# Reading a nanobody interface, mutation by mutation

Our target is a bacterial protein containing a methylated-DNA-[protein]-cysteine S-methyltransferase DNA binding domain: MSTSFFQRVKHIIKRIPKGKVATYGQIAELAGNHRAARQVAWILHSSSEKQSLPWHRVVNSQGEISLKPNHGYEVQKALLKKESIELDEDGHIDLNQYLWKPSMSKWHTEL

Our starting binder is a nanobody of 125 residues: DVQLVESGGGLVQAGGSLRLSCAASGFTFSDGIMYWGRQAPGKGREWVSGIDGGGTVAAYASSVKGRFTISRDNAKNTLYLQMNNLKPEDTALYYCAKEKRGLGLPFGPDDDLYWGQGTQVTVSS

Let's look at the site. On the target, a helical region carrying H45, Q51 and W55 leads into a loop spanning I65 to G72, then a helix presenting E74, V75, A78, L79 and K82. The nanobody sets CDR2 against that last helix, while CDR1 and CDR3 reach both the loop and the first region. Numbering is sequential along each chain and follows no antibody scheme.

Every complex we discuss is a computed model, and every binding outcome is a prediction, not a measurement. All mutations are in the binder, and each mutant is built on the running best and compared with it.

## G32H+V57I+G104H

We begin with a mutation in each CDR. G32 grazes target E49 and Q51, V57 rests against target A78, L79 and K82, and G104 brushes target H45, L67 and H71.

The combination is predicted to be deleterious. The mutant finds no reliable pose, so we cannot tell which added bulk is responsible. We keep the starting design.

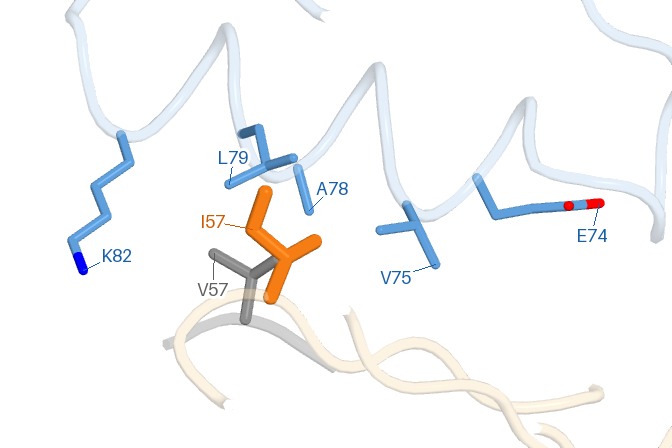
V57I, laid onto the earlier design's pose, with the old side chain gray, the new one orange, and target E74, V75, A78, L79 and K82 blue. Dashes in these pictures mark polar contacts in a single prediction; a bond that most other predictions lack is treated as absent in the text.

## G32H

Now take G32H alone, replacing the CDR1 glycine that skims target E49 and Q51.

This is predicted to be harmful, again without a dependable pose. Perhaps the ring has no room, or the loop needs a conformation that histidine adopts poorly.

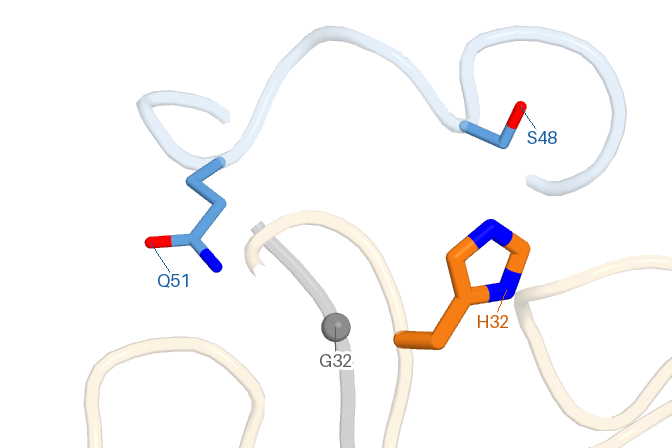
G32H beside target S48 and Q51.

## G50F

In CDR2, G50 makes only glancing contact with target V75. What happens with a phenylalanine here?

The mutation is predicted to be deleterious, and the binder cannot be placed with confidence. An aromatic ring suits a valine neighbor chemically, so the likelier problem is space.

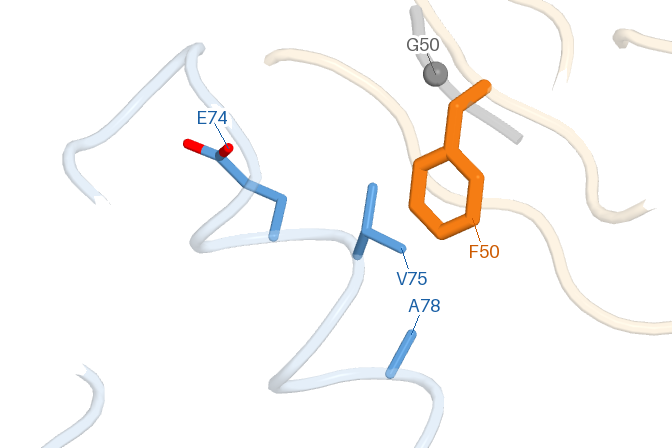
G50F with target E74, V75 and A78.

## D52V+E99N

Here we remove two negative charges. D52, in CDR2, lies against target L79, and E99, in CDR3, just reaches target H71.

The pair is predicted to be beneficial and becomes the running best. V52 still meets L79 and N99 still grazes H71, so the contacts don't explain the gain. This mutant alone lets us credit neither mutation.

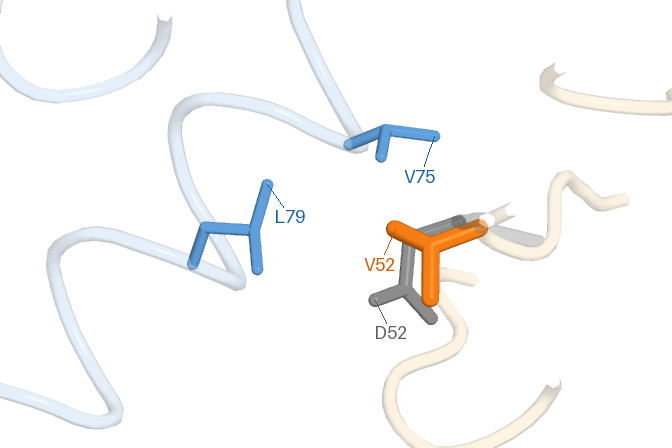
D52V near target V75 and L79.

## D110S

D110, in CDR3, forms a salt bridge with target K68 and a backbone hydrogen bond to target H71. We swap it for serine.

The swap is predicted to be neutral, and we keep D110. Serine preserves the backbone bond but loses the salt bridge, suggesting that this charge pair contributes little.

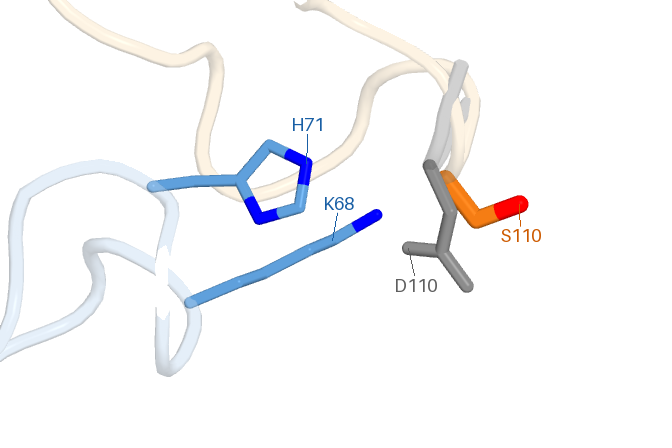
D110S with target K68 and H71.

## L105N+D110L

This time leucine replaces D110, the partner of target K68 and H71. Asparagine replaces L105, which leans on target W42 and H45 from the same loop.

Together they are predicted to be harmless, with no gain to carry forward. N105 only skims W42, while L110 settles against K68 and H71. A loss and a gain may cancel, or neither side chain may matter much.

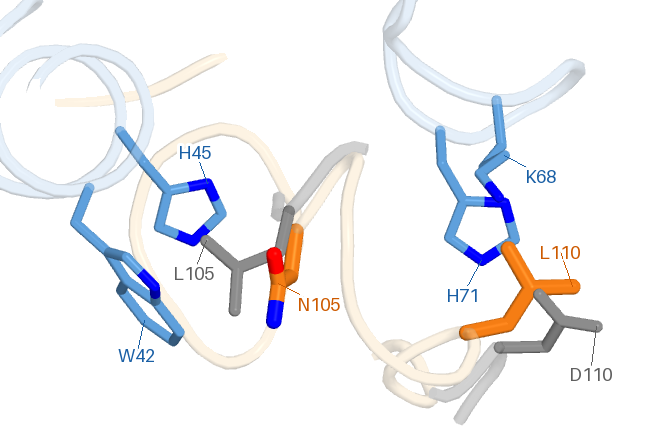
L105N+D110L among target W42, H45, K68 and H71.

## Y35G

Back in CDR1, Y35 lies against H71 and G72 in the target's loop. Glycine removes its whole side chain.

That removal is predicted to be harmful, and no convincing pose remains. We can infer that the tyrosine helps seat the binder on this loop.

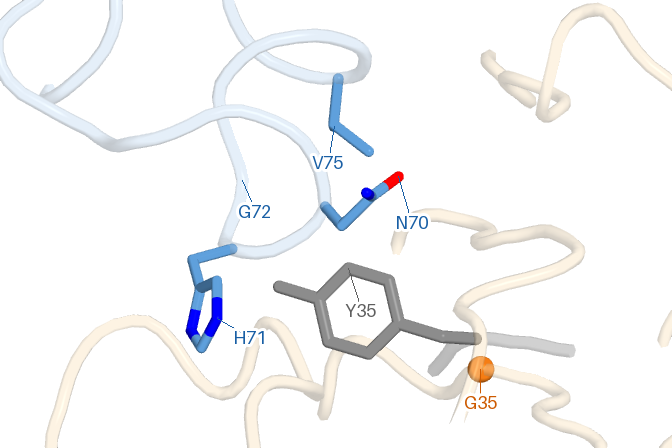
Y35G beside target N70, H71, G72 and V75.

## D31Y+Y35W+G104D

Now we enlarge Y35, the ring against target H71 and G72. We also mutate D31 and G104, whose backbones hydrogen-bond to target Q51 and H45, respectively, in the running best.

This set is predicted to be deleterious and yields no trustworthy pose. Tryptophan may fit poorly where tyrosine sits, but either companion could also be responsible.

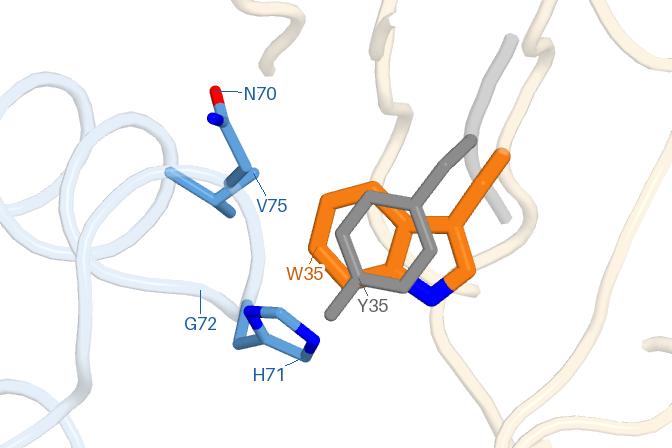
Y35W with target N70, H71, G72 and V75.

## D31H+I51V+L105W

Again we visit every CDR. D31 bonds through its backbone to target Q51, I51 lightly contacts target V75, and L105 sits on target W42 and H45.

The result is predicted to be neutral, so the running best stands. On the target, H31 now meets E49, V51 stays at the edge of V75, and W105 covers A41, W42 and H45. Broader contact, it seems, need not make a better design.

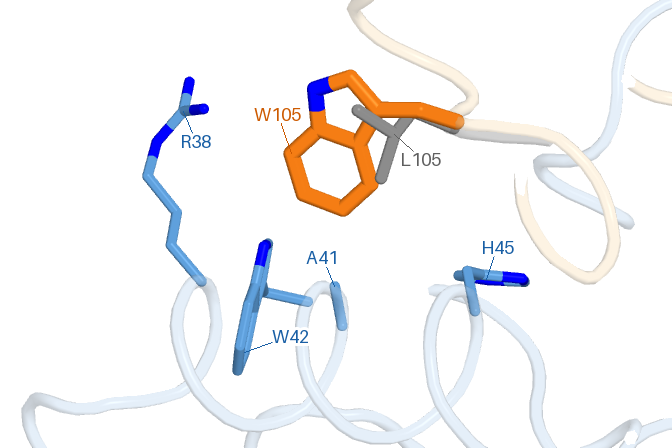
L105W near target R38, A41, W42 and H45.

## V57I

Let's return to V57, nestled against target A78, L79 and K82. Isoleucine adds a single carbon.

On its own, this mutation is predicted to be harmful, leaving the pose uncertain. The fit against the helix is probably tight. Both V57I and G32H are therefore unfavorable alone, and G104H remains unresolved.

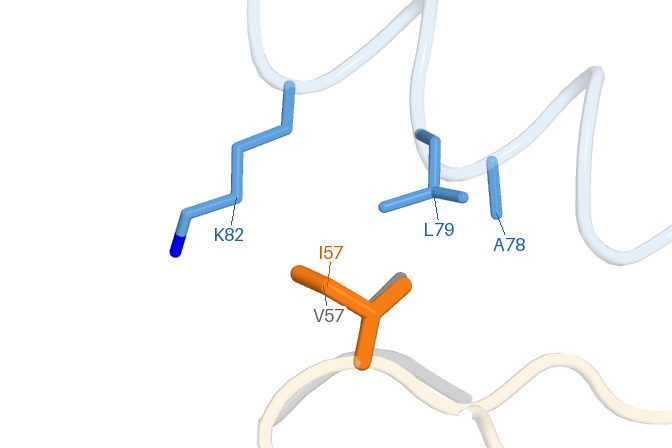
V57I facing target A78, L79 and K82.

## V52D

V52 rests on target L79. We change it back to aspartate while retaining N99.

This is predicted to be strongly beneficial, and we have a new running best. D52 still contacts L79, and binder Y35 gains a hydrogen bond to the backbone of target H71. Aspartate may favor a slightly different seating of the binder.

Notice that we now differ from the start only by E99N. The earlier pair's gain thus appears to come from N99, despite the valine.

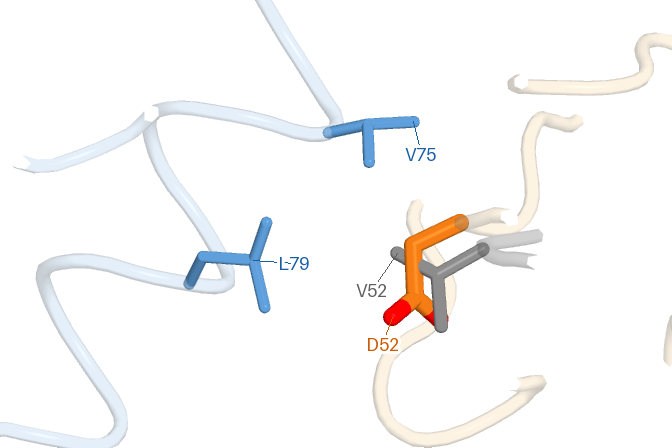
V52D next to target V75 and L79.

## G102T+F107P

In CDR3, G102 brushes target H45, S46 and S47, while F107 lies against target R38. Both replacements restrict the backbone.

The pair is predicted to be deleterious. T102 grazes H45, and P107 has no lasting contact. Binder D31 picks up target E49, but L103 loses its backbone bond with target H45, P106 leaves target S66, and D110 loses its salt bridge. Such scattered losses suggest a reshaped loop.

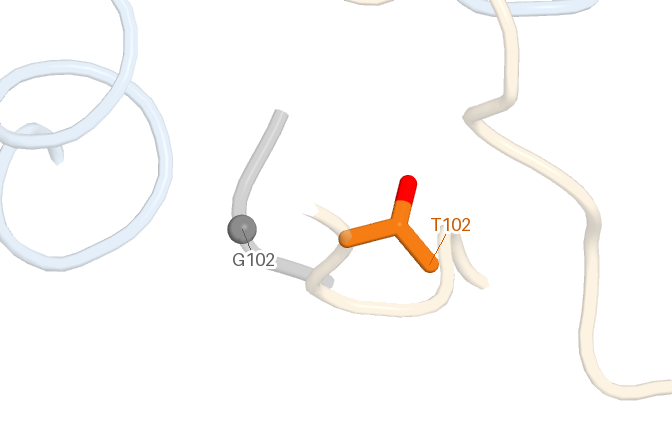
G102T, with the earlier binder laid onto the new pose and no target residue close enough to draw.

## L103I+G104F+G108F

We stay in CDR3. L103 contacts target H45 and W55 and shares a backbone hydrogen bond with H45. G104 skims target H45 and L67, and G108's backbone bonds to target K68.

These mutations are predicted to be harmful together. New contacts do form: I103 meets target W55 and L67, F104 reaches target L44, H45, S48 and W55, and F108 finds target W42. Binder R101 also gains a backbone bond to H45. However, the backbone bonds from positions 103, 108 and 110 disappear, as does the D110 salt bridge. The added packing probably fails to repay the rearrangement.

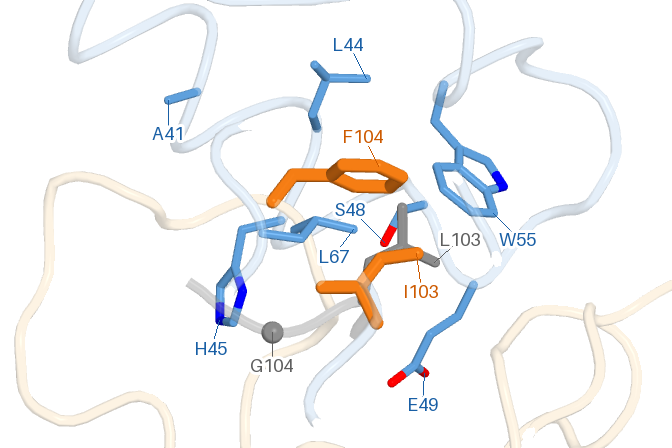
L103I+G104F among target A41, L44, H45, S48, E49, W55 and L67.

## Y35T

Y35 now lies against target H71 and G72 and hydrogen-bonds to their backbone. Threonine offers a hydroxyl on a shorter side chain.

The substitution is predicted to be deleterious. T35 merely grazes target N70. Binder T56 and N99 gain hydrogen bonds to target K82 and H71, respectively, but D52 leaves target L79. Taken with the glycine result, this suggests that tyrosine's ring and reach matter.

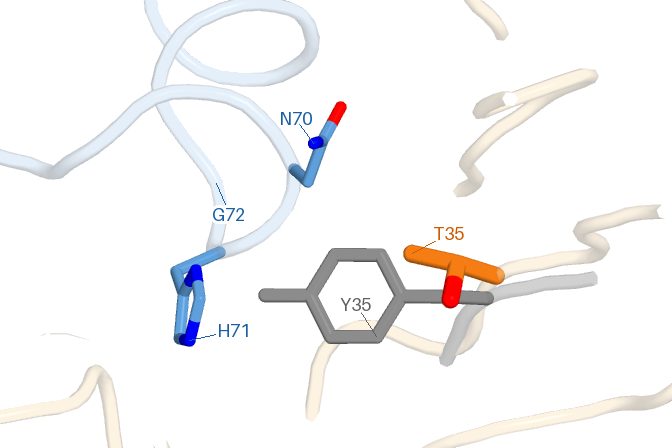
Y35T beside target N70, H71 and G72.

## G32S+P106K+F107G

In the running best, G32 has no persistent target contact. Over in CDR3, P106 sits on target H45 and S66, and F107 on target R38.

The trio is predicted to be helpful, and we carry it forward. Neither S32 nor G107 holds a steady contact. K106, however, runs along target S66, L67 and K68, hydrogen-bonding to the backbone of I65 and pairing backbones with S66. Binder G104 pairs backbones with target K68 and H71, and L103 gains target L67. Meanwhile, G108 and D110 give up their bonds to that loop.

Replacing proline frees a backbone NH, and glycine adds flexibility, which may let CDR3 follow the target's loop more closely. No mutant separates these contributions.

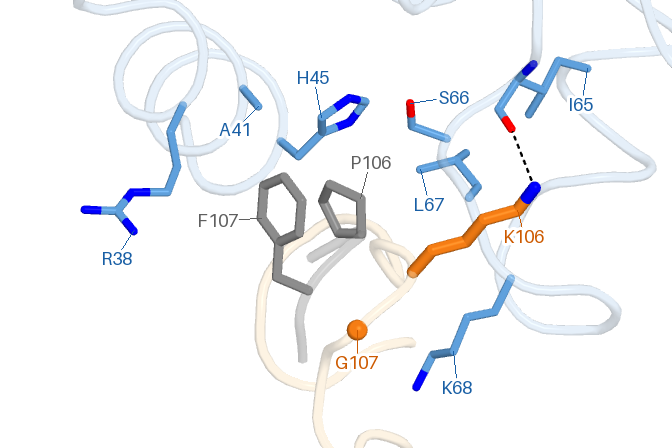
P106K+F107G with target R38, A41, H45, I65, S66, L67 and K68.

## G53D

G53, in CDR2, lightly touches target Q51. We give it an aspartate side chain.

This is predicted to be strongly deleterious, and we keep glycine. D53 only brushes target W55, so the contacts explain little. Backbone strain, or a second negative charge beside binder D52, could be the cost.

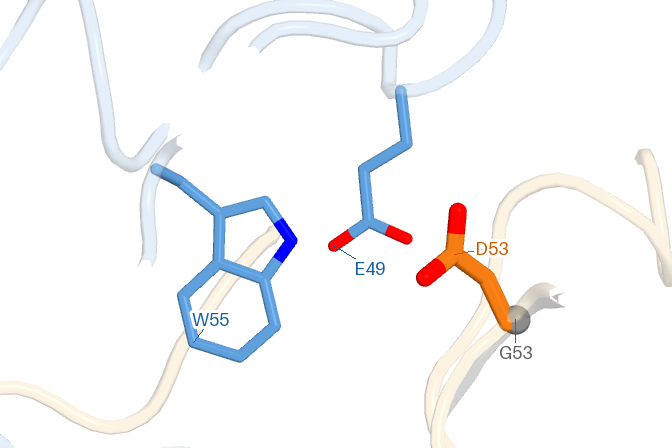
G53D near target E49 and W55.

## G32S+E99N+P106K+F107G

The best design overall carries these four mutations: DVQLVESGGGLVQAGGSLRLSCAASGFTFSDSIMYWGRQAPGKGREWVSGIDGGGTVAAYASSVKGRFTISRDNAKNTLYLQMNNLKPEDTALYYCAKNKRGLGLKGGPDDDLYWGQGTQVTVSS

Relative to the start, they are predicted to be strongly beneficial, although confidence in the modeled interface is moderate.

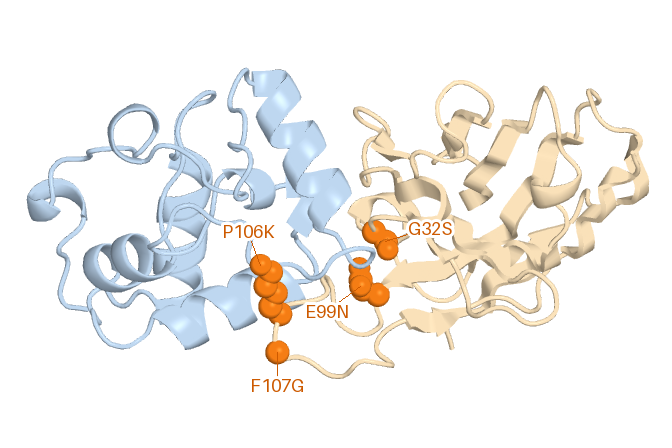
The whole final complex, with the target pale blue, the binder pale orange, and side chains that differ from the start as orange spheres.

So what does this target want from a binder? The predictions favor tyrosine at binder position 35, reaching the backbone of target H71 and G72. Against the target helix around L79, they favor a compact valine at 57 and aspartate over valine at 52. They prefer asparagine to glutamate at 99, for reasons the contacts leave open. Binder I33, W47, A59 and L113 supply further packing, and D112 a salt bridge to target K68, though no mutant tests them.

In CDR3, the predictions favor a loop that hydrogen-bonds to the target's backbone, with L103 against target H45 and W55, G104 beside target K68 and H71, and K106 followed by G107. That evidence comes from combined mutations. Binder positions 105 and 110 look tolerant, at least before the loop rearranges.

Finally, the predictions argue against histidine at 32, phenylalanine at 50, aspartate at 53 and isoleucine at 57. They also discourage shortening Y35, or trading CDR3's backbone hydrogen bonds for aromatic bulk.